Mutating an antibody Fv against a multiphosphoryl transfer protein

The starting design is an antibody Fv whose VH and VL chains sit across a mostly helical patch of a multiphosphoryl transfer protein from Lentisphaerota. All structures and binding outcomes here are computer predictions, not measurements.

Target sequence: MSKTTSGIFEIINERGFHARPASLFVQQACVFDSKITVRNEATGDHADGKSLMSLLMLAAARGTKLTIVAEGTDAEEALQFLGEMIAKGFDEE

Starting design: VH: QVQLQESGPGLVKPSETLSLTCSISGVSISSYNWSWIRQSPGKGLEWIGYILEGGITYYNPSLKSRLTISVDTSKNQFSLKITSVTAADTAVYYCASLPYGSKPSKDYWGQGTPVTVSS VL: EIVLTQSPATLSVSPGGRASLSCRASQSVGKALSWYQQKPGQAPRLVIYGASKLATDISPRFSGSRSGTDFNLTISRMQSGDFAVYFCQQYRNTTITFGQGTKLEIK

This is the structural model for those sequences.
Amino acid sequence: MSKTTSGIFEIINERGFHARPASLFVQQACVFDSKITVRNEATGDHADGKSLMSLLMLAAARGTKLTIVAEGTDAEEALQFLGEMIAKGFDEE
Amino acid sequence: QVQLQESGPGLVKPSETLSLTCSISGVSISSYNWSWIRQSPGKGLEWIGYILEGGITYYNPSLKSRLTISVDTSKNQFSLKITSVTAADTAVYYCASLPYGSKPSKDYWGQGTPVTVSS
Amino acid sequence: EIVLTQSPATLSVSPGGRASLSCRASQSVGKALSWYQQKPGQAPRLVIYGASKLATDISPRFSGSRSGTDFNLTISRMQSGDFAVYFCQQYRNTTITFGQGTKLEIK
């Protein structure tokens, strides 16, 4: 059964959602079947969580809140893993 | 149909620059992530570096001081240069698209090109 | 640096048998682990991605599993074309590493 789940996560690493964090996010997001959408809560912009260029265009700096929406059969696992990645600051700074 | 083909000299002298090109057909080079990987009996498979969509490059930290990976979108090619080579750089070199980014379930590899570093 | 340690180095299995290959990551890679098959004289070929998903055109006799940082590749009903070297590969960070390989040979 397909499920939709979402969560709000704050960017905590000093350089924000730059090329390295965005690449890591895409790499992990792409192994899940669920559709992944990321919204920059400061700007209202949306991104495809499986598109590096789409994510980079969010320009999410440290302190920015992102809503991640996962939709699919593995949505809960995807949200948990991607959310933890953000919460750990992508293991930088 | 996606095809990759490595080309370049098979013999390189120590201290010189190893230079290889990967020609890609069947898809735009801008559509995938592309990697250089080498394989030797002593080190197995070793990732050299890759270019992600958007032109962002990443290098193996152990090699990065000697590496340049570049792309020529007009020729649908990407290239590898390794400076100051030694016998440790002797390997079969592959270009590939590995399972990340927008197409995680399918990989593409060139046939591999042997490079020997010898006097 | 994420190190992938494969075991055993060599595994002997009779045709029709079942093989189980292990890959341990030195730190969490999530689901960002793939398995490749390499036959003599050929480039590697993806068999499993995302820890457990079959690559395109790969027999469902291949399966992958994850428990924490421990990953397994299982091949059921071994056929002649399955005897090869198998590598695990992680891609969690922007750097990629491979395991050293497990040679799967006829018993």
């Amino acid at each position: 059964m397909s499920k939709t789940t979402s969560g709000i996560f704050e960017i905590i690493n000093e350089r924000g959602f730059h090329a390295r964090p965005a690449s890591l996010f895409v790499q992990q997001a792409c192994v899940f079947d669920s559709k992944i959408t990321v919204r920059n809560e400061a700007t209202g912009d949306h991104a495809d969580g499986k598109s590096l260029m789409s994510l980079l265009m969010l320009a999410a700096a440290r302190g920015t809140k992102l809503t991640i929406v996962a939709e699919g059969t593995d949505a809960e696992e995807a949200l948990q893993f991607l959310g933890e990645m953000i919460a750990k600051g992508f293991d930088e700074e | 149909q996606v095809q990759l083909q490595e080309s370049g000299p098979g013999l390189v002298k120590p201290s010189e620059t190893l230079s290889l090109t990967c020609s890609i057909s069947g898809v735009s080079i801008s559509s995938y992530n592309w990697s250089w990987i080498r394989q030797s009996p002593g080190k197995g498979l070793e990732w050299i570096g890759y270019i992600l969509e958007g032109g962002i490059t990443y290098y193996n930290p152990s090699l990065k001081s000697r590496l340049t990976i570049s792309v020529d979108t007009s020729k649908n090619q990407f290239s590898l240069k390794i400076t100051s080579v030694t016998a440790a750089d002797t390997a079969v070199y592959y270009c590939a698209s590995l399972p990340y980014g927008s197409k995680p379930s399918k990989d593409y590899w060139g046939q591999g090109t042997p490079v020997t570093v010898s006097s | 640096e994420i190190v992938l340690t494969q075991s055993p180095a060599t595994l002997s299995v009779s045709p029709g048998g079942r093989a189980s290959l292990s890959c341990r990551a030195s730190q969490s890679v999530g689901k960002a682990l793939s398995w490749y098959q390499q036959k003599p004289g050929q480039a590697p070929r993806l068999v499993i991605y995302g820890a457990s998903k079959l690559a395109t055109d790969i027999s469902p006799r291949f399966s992958g599993s994850r428990s924490g940082t421990d990953f397994n590749l299982t091949i059921s009903r071994m056929q002649s074309g399955d005897f090869a070297v198998y590598f695990c590969q992680q891609y969690r960070n922007t750097t990629i590493t491979f395991g050293q390989g497990t040679k799967l040979e006829i018993k």

Numbering runs sequentially along each chain. In CDR-H2, VH Y50 hydrogen-bonds to target Q27 and VH Y58 to the backbone of target R20, while VH E53 and I56 rest on target L52 and A19. VH Y100 meets target Q27. CDR-L3 covers target L24 and V31. VL K31 and R66 form salt bridges with target E77, and VL K53 with target D33.

What does VL T94→F do in CDR-L3? The modelled interface deteriorates. Threonine lies against target L24, whereas the phenylalanine variant cannot be placed reliably. The ring may be too bulky for this spot.

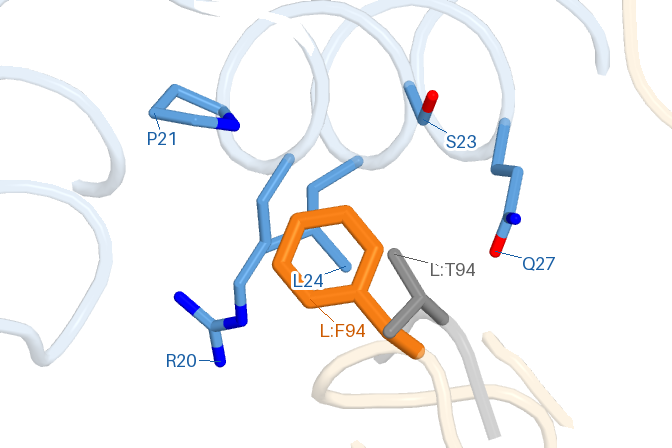
VL T94→F near target S23, L24 and Q27, with the old side chain gray, the new one orange and target residues blue. Here and below, any dashes link polar atoms that lie close in one sampled model; the discussion ignores those that don't recur across predictions.

How does VL T94→S compare with the parent? The modelled interface holds about level, so threonine stays. Serine, lacking a methyl group, only grazes target L24. VH L52 gains packing on target S23 while VL K31 loses it on target V31, changes that may offset each other.

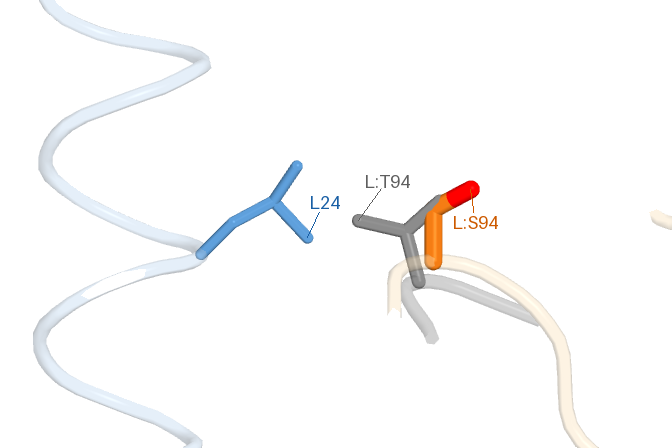
VL T94→S beside target L24.

What follows from VH E53→S in CDR-H2? The modelled interface deteriorates. Glutamate leans on target L52, and serine may be too short to do so, although the variant's placement is uncertain.

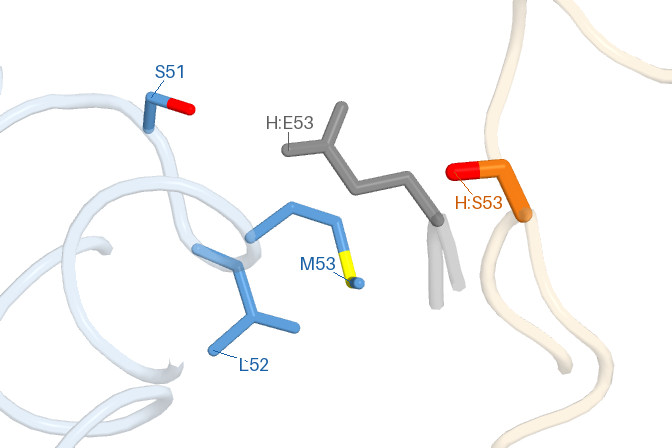
VH E53→S near target S51, L52 and M53.

Does VL K31→R in CDR-L1 make a difference? The modelled interface fares about the same, and lysine is kept. Lysine touches target V31 and F32 and pairs with target E77. Arginine preserves the positive charge, but with no dependable pose its contacts are unknown.

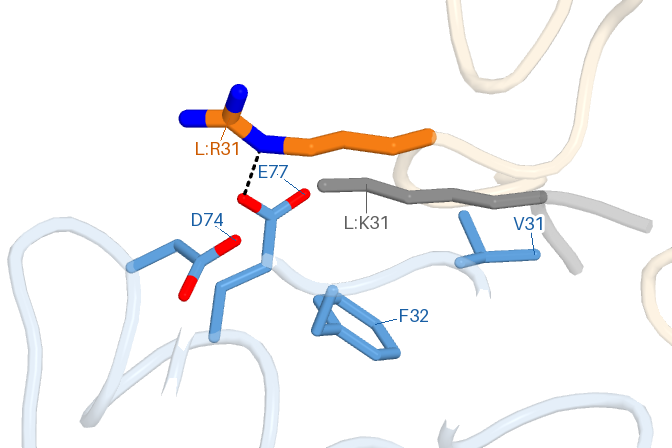
VL K31→R with target V31, F32, D74 and E77.

What comes of VH I56→Y in CDR-H2? It leaves the modelled interface roughly even and is not adopted. Isoleucine rests on target A19; tyrosine also reaches target H18 and R20, hydrogen-bonding to the histidine. VH L52 picks up target S23, while VL K31 loses target F32. Extra contacts need not add up to a better design.

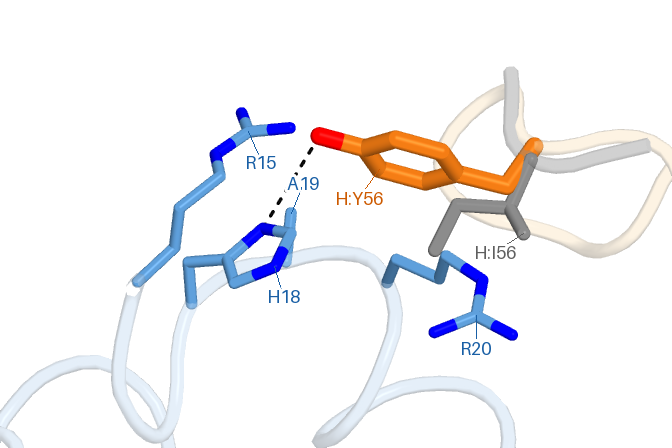
VH I56→Y with target H18, A19 and R20.

How does VH L52→I fare in the same loop? The modelled interface is essentially unchanged, so the parent stands. Both isomers merely brush target S23, which may be why their branching matters little. VL K31 loses its packing on target V31.

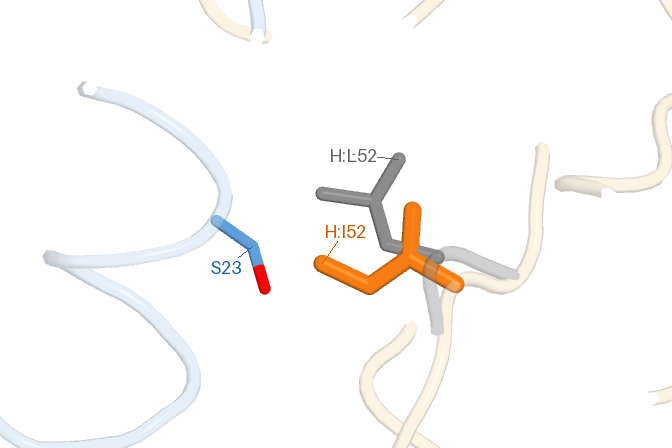
VH L52→I beside target S23.

What happens with VL N93→P in CDR-L3? The modelled interface improves greatly, and this variant becomes the parent. Asparagine lies on target L24, whereas proline sits against target Q27, Q28 and M85 in a shifted pose. VH L52 now packs against target S23 and Q27, and VH E53 gains a backbone hydrogen bond with target S23, though VL K31 leaves target V31 and F32. Proline's rigid ring may hold the loop in a shape that seats both chains better.

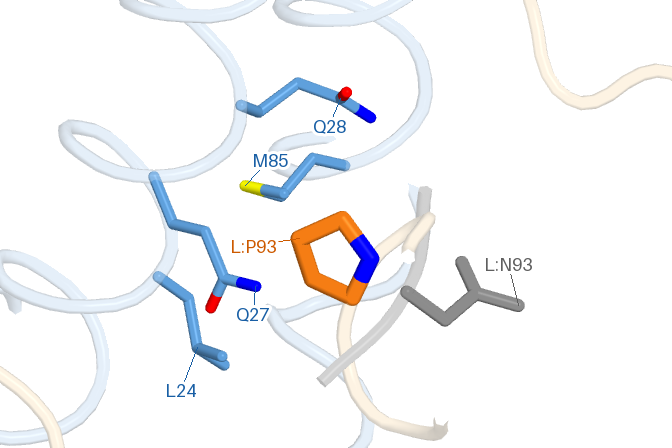
VL N93→P with target L24, Q27, Q28 and M85.

What is the effect of VH G101→R in CDR-H3? The modelled interface improves, and arginine is carried forward. Glycine skims target C30 and V31, while arginine settles against that cysteine. No salt bridge appears, so its reach may matter more than its charge. VL K31 loses packing on target D74.

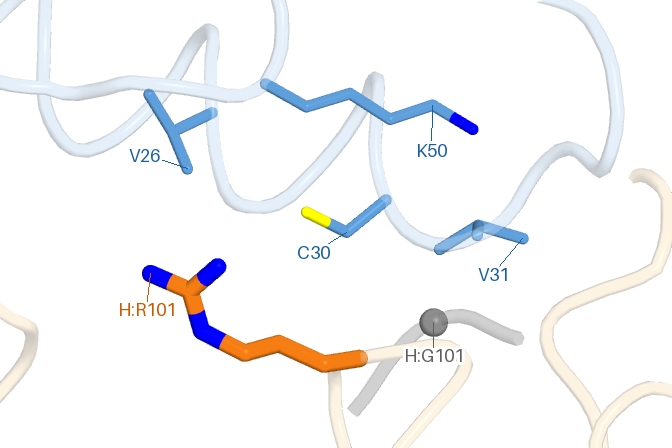
VH G101→R with target V26, C30, V31 and K50.

Where does VH E53→H lead? The modelled interface deteriorates sharply. Histidine still meets target L52, but the backbone hydrogen bond with target S23 disappears, while a new one joins the backbones of VH S102 and target C30. Touching the leucine is apparently not enough; glutamate's charge or flexibility may count too.

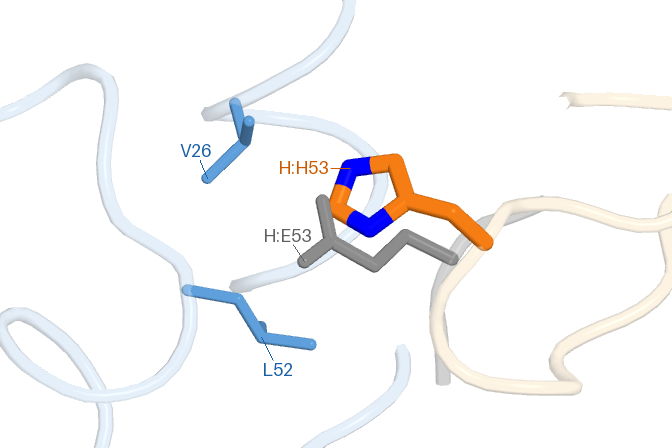
VH E53→H near target V26 and L52.

How does the parent respond to VL K31→Y? Its modelled interface deteriorates markedly. Here lysine lies on target F32 and forms salt bridges with target D33 and D74. The tyrosine variant has no trustworthy pose, but lost positive charge is a likely cause, consistent with the earlier tolerance of arginine.

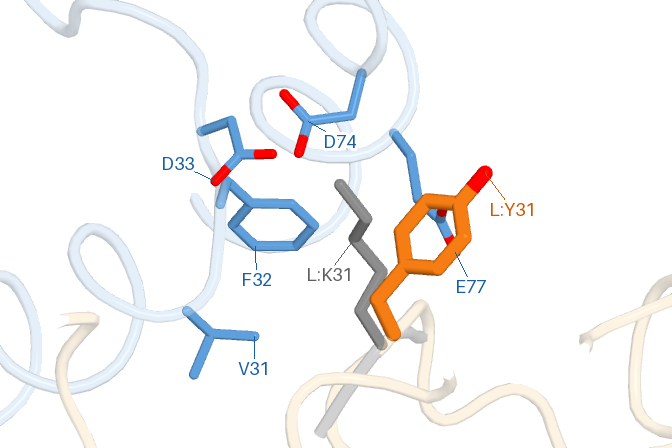
VL K31→Y with target F32, D33, D74 and E77.

What about the neighboring mutation VL A32→Y? The modelled interface deteriorates severely, and the binder's position becomes uncertain. Alanine's methyl group sits against target V31, probably with too little room for an aromatic ring.

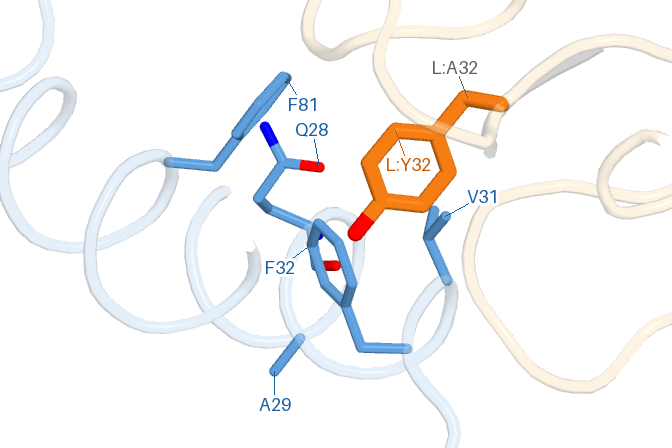
VL A32→Y near target Q28, V31, F32 and F81.

What does the reversion VL P93→N do? The modelled interface deteriorates greatly. Proline rests on target Q27 and Q28, while the asparagine variant finds no well-defined placement. Proline's predicted benefit therefore persists with VH R101 present.

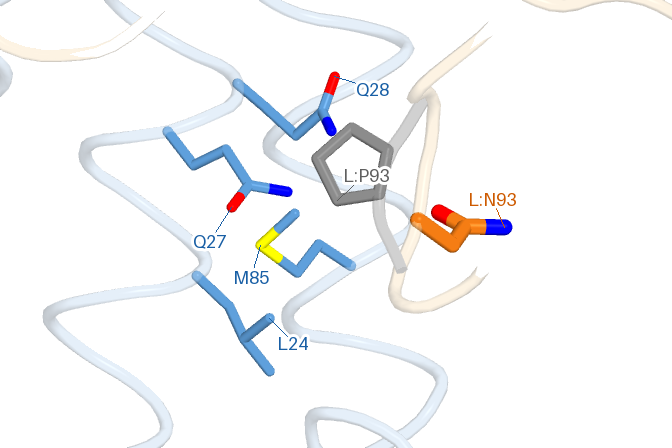
VL P93→N with target L24, Q27, Q28 and M85.

How does VL S28→N in CDR-L1 turn out? The modelled interface improves, and the mutation joins the parent. Serine hardly reaches target F81, whereas the longer asparagine packs against it, plausibly filling a gap. VL K31 also regains packing on target D74.

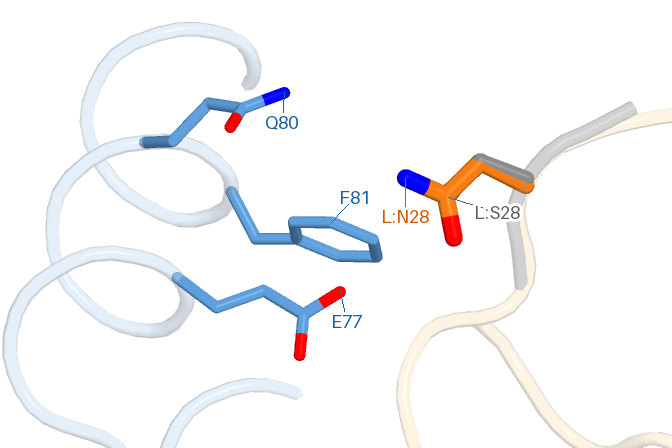
VL S28→N with target E77, Q80 and F81.

Does VH P104→Y in CDR-H3 change anything? The modelled interface improves, and tyrosine is retained. Neither residue holds a consistent contact with the target. Nearby VH S102, however, gains a hydrogen bond to the backbone of target F32 and packing on target D33. VH I56 adds target S23, while VL K31 loses packing on target D74. The effect seems indirect, perhaps because replacing proline lets the loop rearrange.

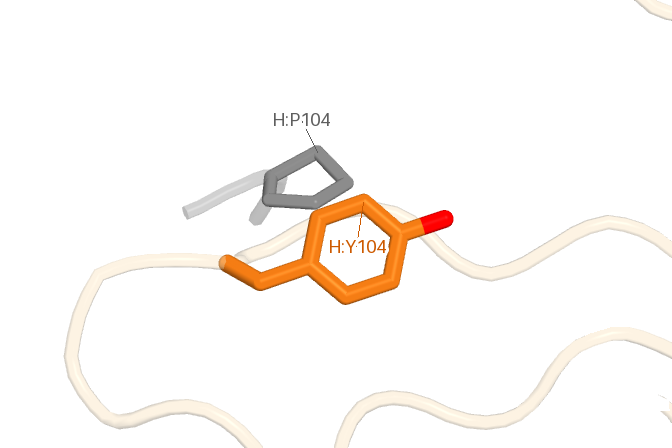
VH P104→Y, with no target residue close enough to be drawn.

What results from VL Y91→L in CDR-L3? The modelled interface deteriorates steeply. Tyrosine covers target V31; leucine meets target Q27 instead, and VH N33 loses its hydrogen bond to that glutamine. The ring may both cover the valine and help keep neighboring contacts aligned.

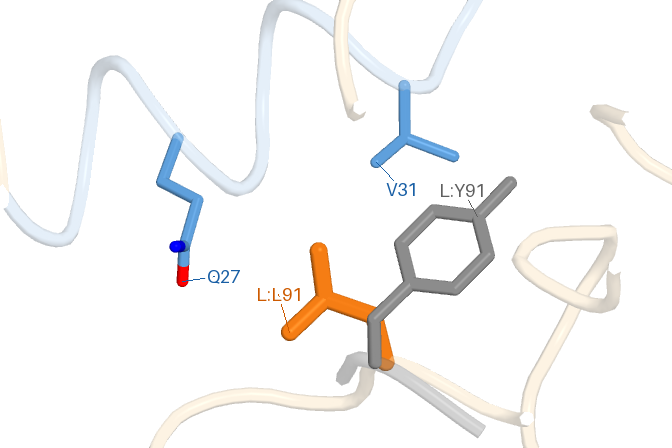
VL Y91→L with target Q27 and V31.

How does VH E53→W fare? The modelled interface deteriorates by a wide margin. Glutamate lies against target L52, while the tryptophan variant cannot be positioned with confidence. Like serine and histidine, tryptophan lacks a flexible acidic side chain, though the contacts reveal no charged partner to explain this preference.

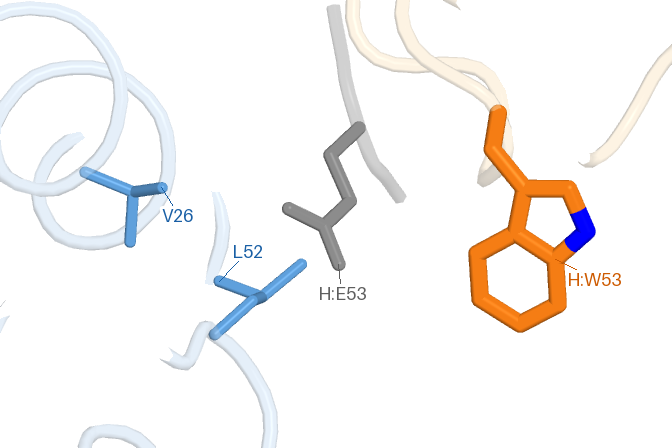
VH E53→W near target V26 and L52.

The best design combines VH G101→R and P104→Y with VL S28→N and N93→P. Its modelled interface is far better than the starting one and is predicted with confidence.

Final design: VH: QVQLQESGPGLVKPSETLSLTCSISGVSISSYNWSWIRQSPGKGLEWIGYILEGGITYYNPSLKSRLTISVDTSKNQFSLKITSVTAADTAVYYCASLPYRSKYSKDYWGQGTPVTVSS VL: EIVLTQSPATLSVSPGGRASLSCRASQNVGKALSWYQQKPGQAPRLVIYGASKLATDISPRFSGSRSGTDFNLTISRMQSGDFAVYFCQQYRPTTITFGQGTKLEIK

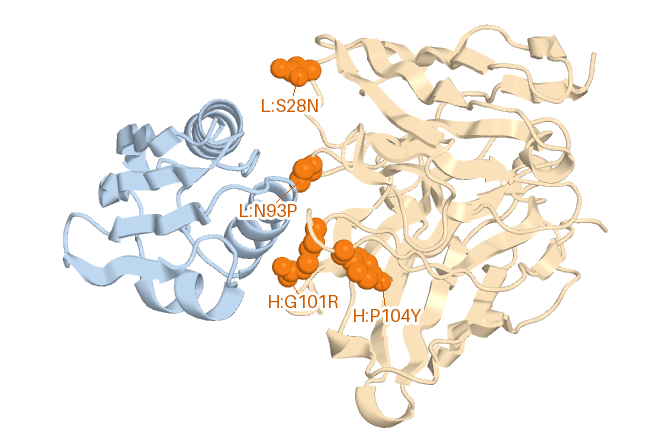
The final complex, with the target pale blue, the binder pale orange and the mutated side chains as orange spheres.

The predictions favor a binder that packs closely along the target helix from A19 to V31. Target Q27 is central, receiving a hydrogen bond from VH N33 and packing from VH L52, VH Y100 and a rigid proline at VL 93. Target V31 suits a small residue at VL 32 and tyrosine at VL 91, while target L24 suits threonine or serine at VL 94. Acidic target residues D33, D74, E77 and E84 are matched by positive charges at VL 31, 53, 66 and 92. The models also favor glutamate at VH 53, enough reach at VH 101 and VL 28 to meet target C30 and F81, and tyrosine over proline at VH 104. They disfavor bulky rings at VL 32, VL 94 and VH 53, serine at VH 53, leucine at VL 91, asparagine at VL 93 and an uncharged aromatic residue at VL 31.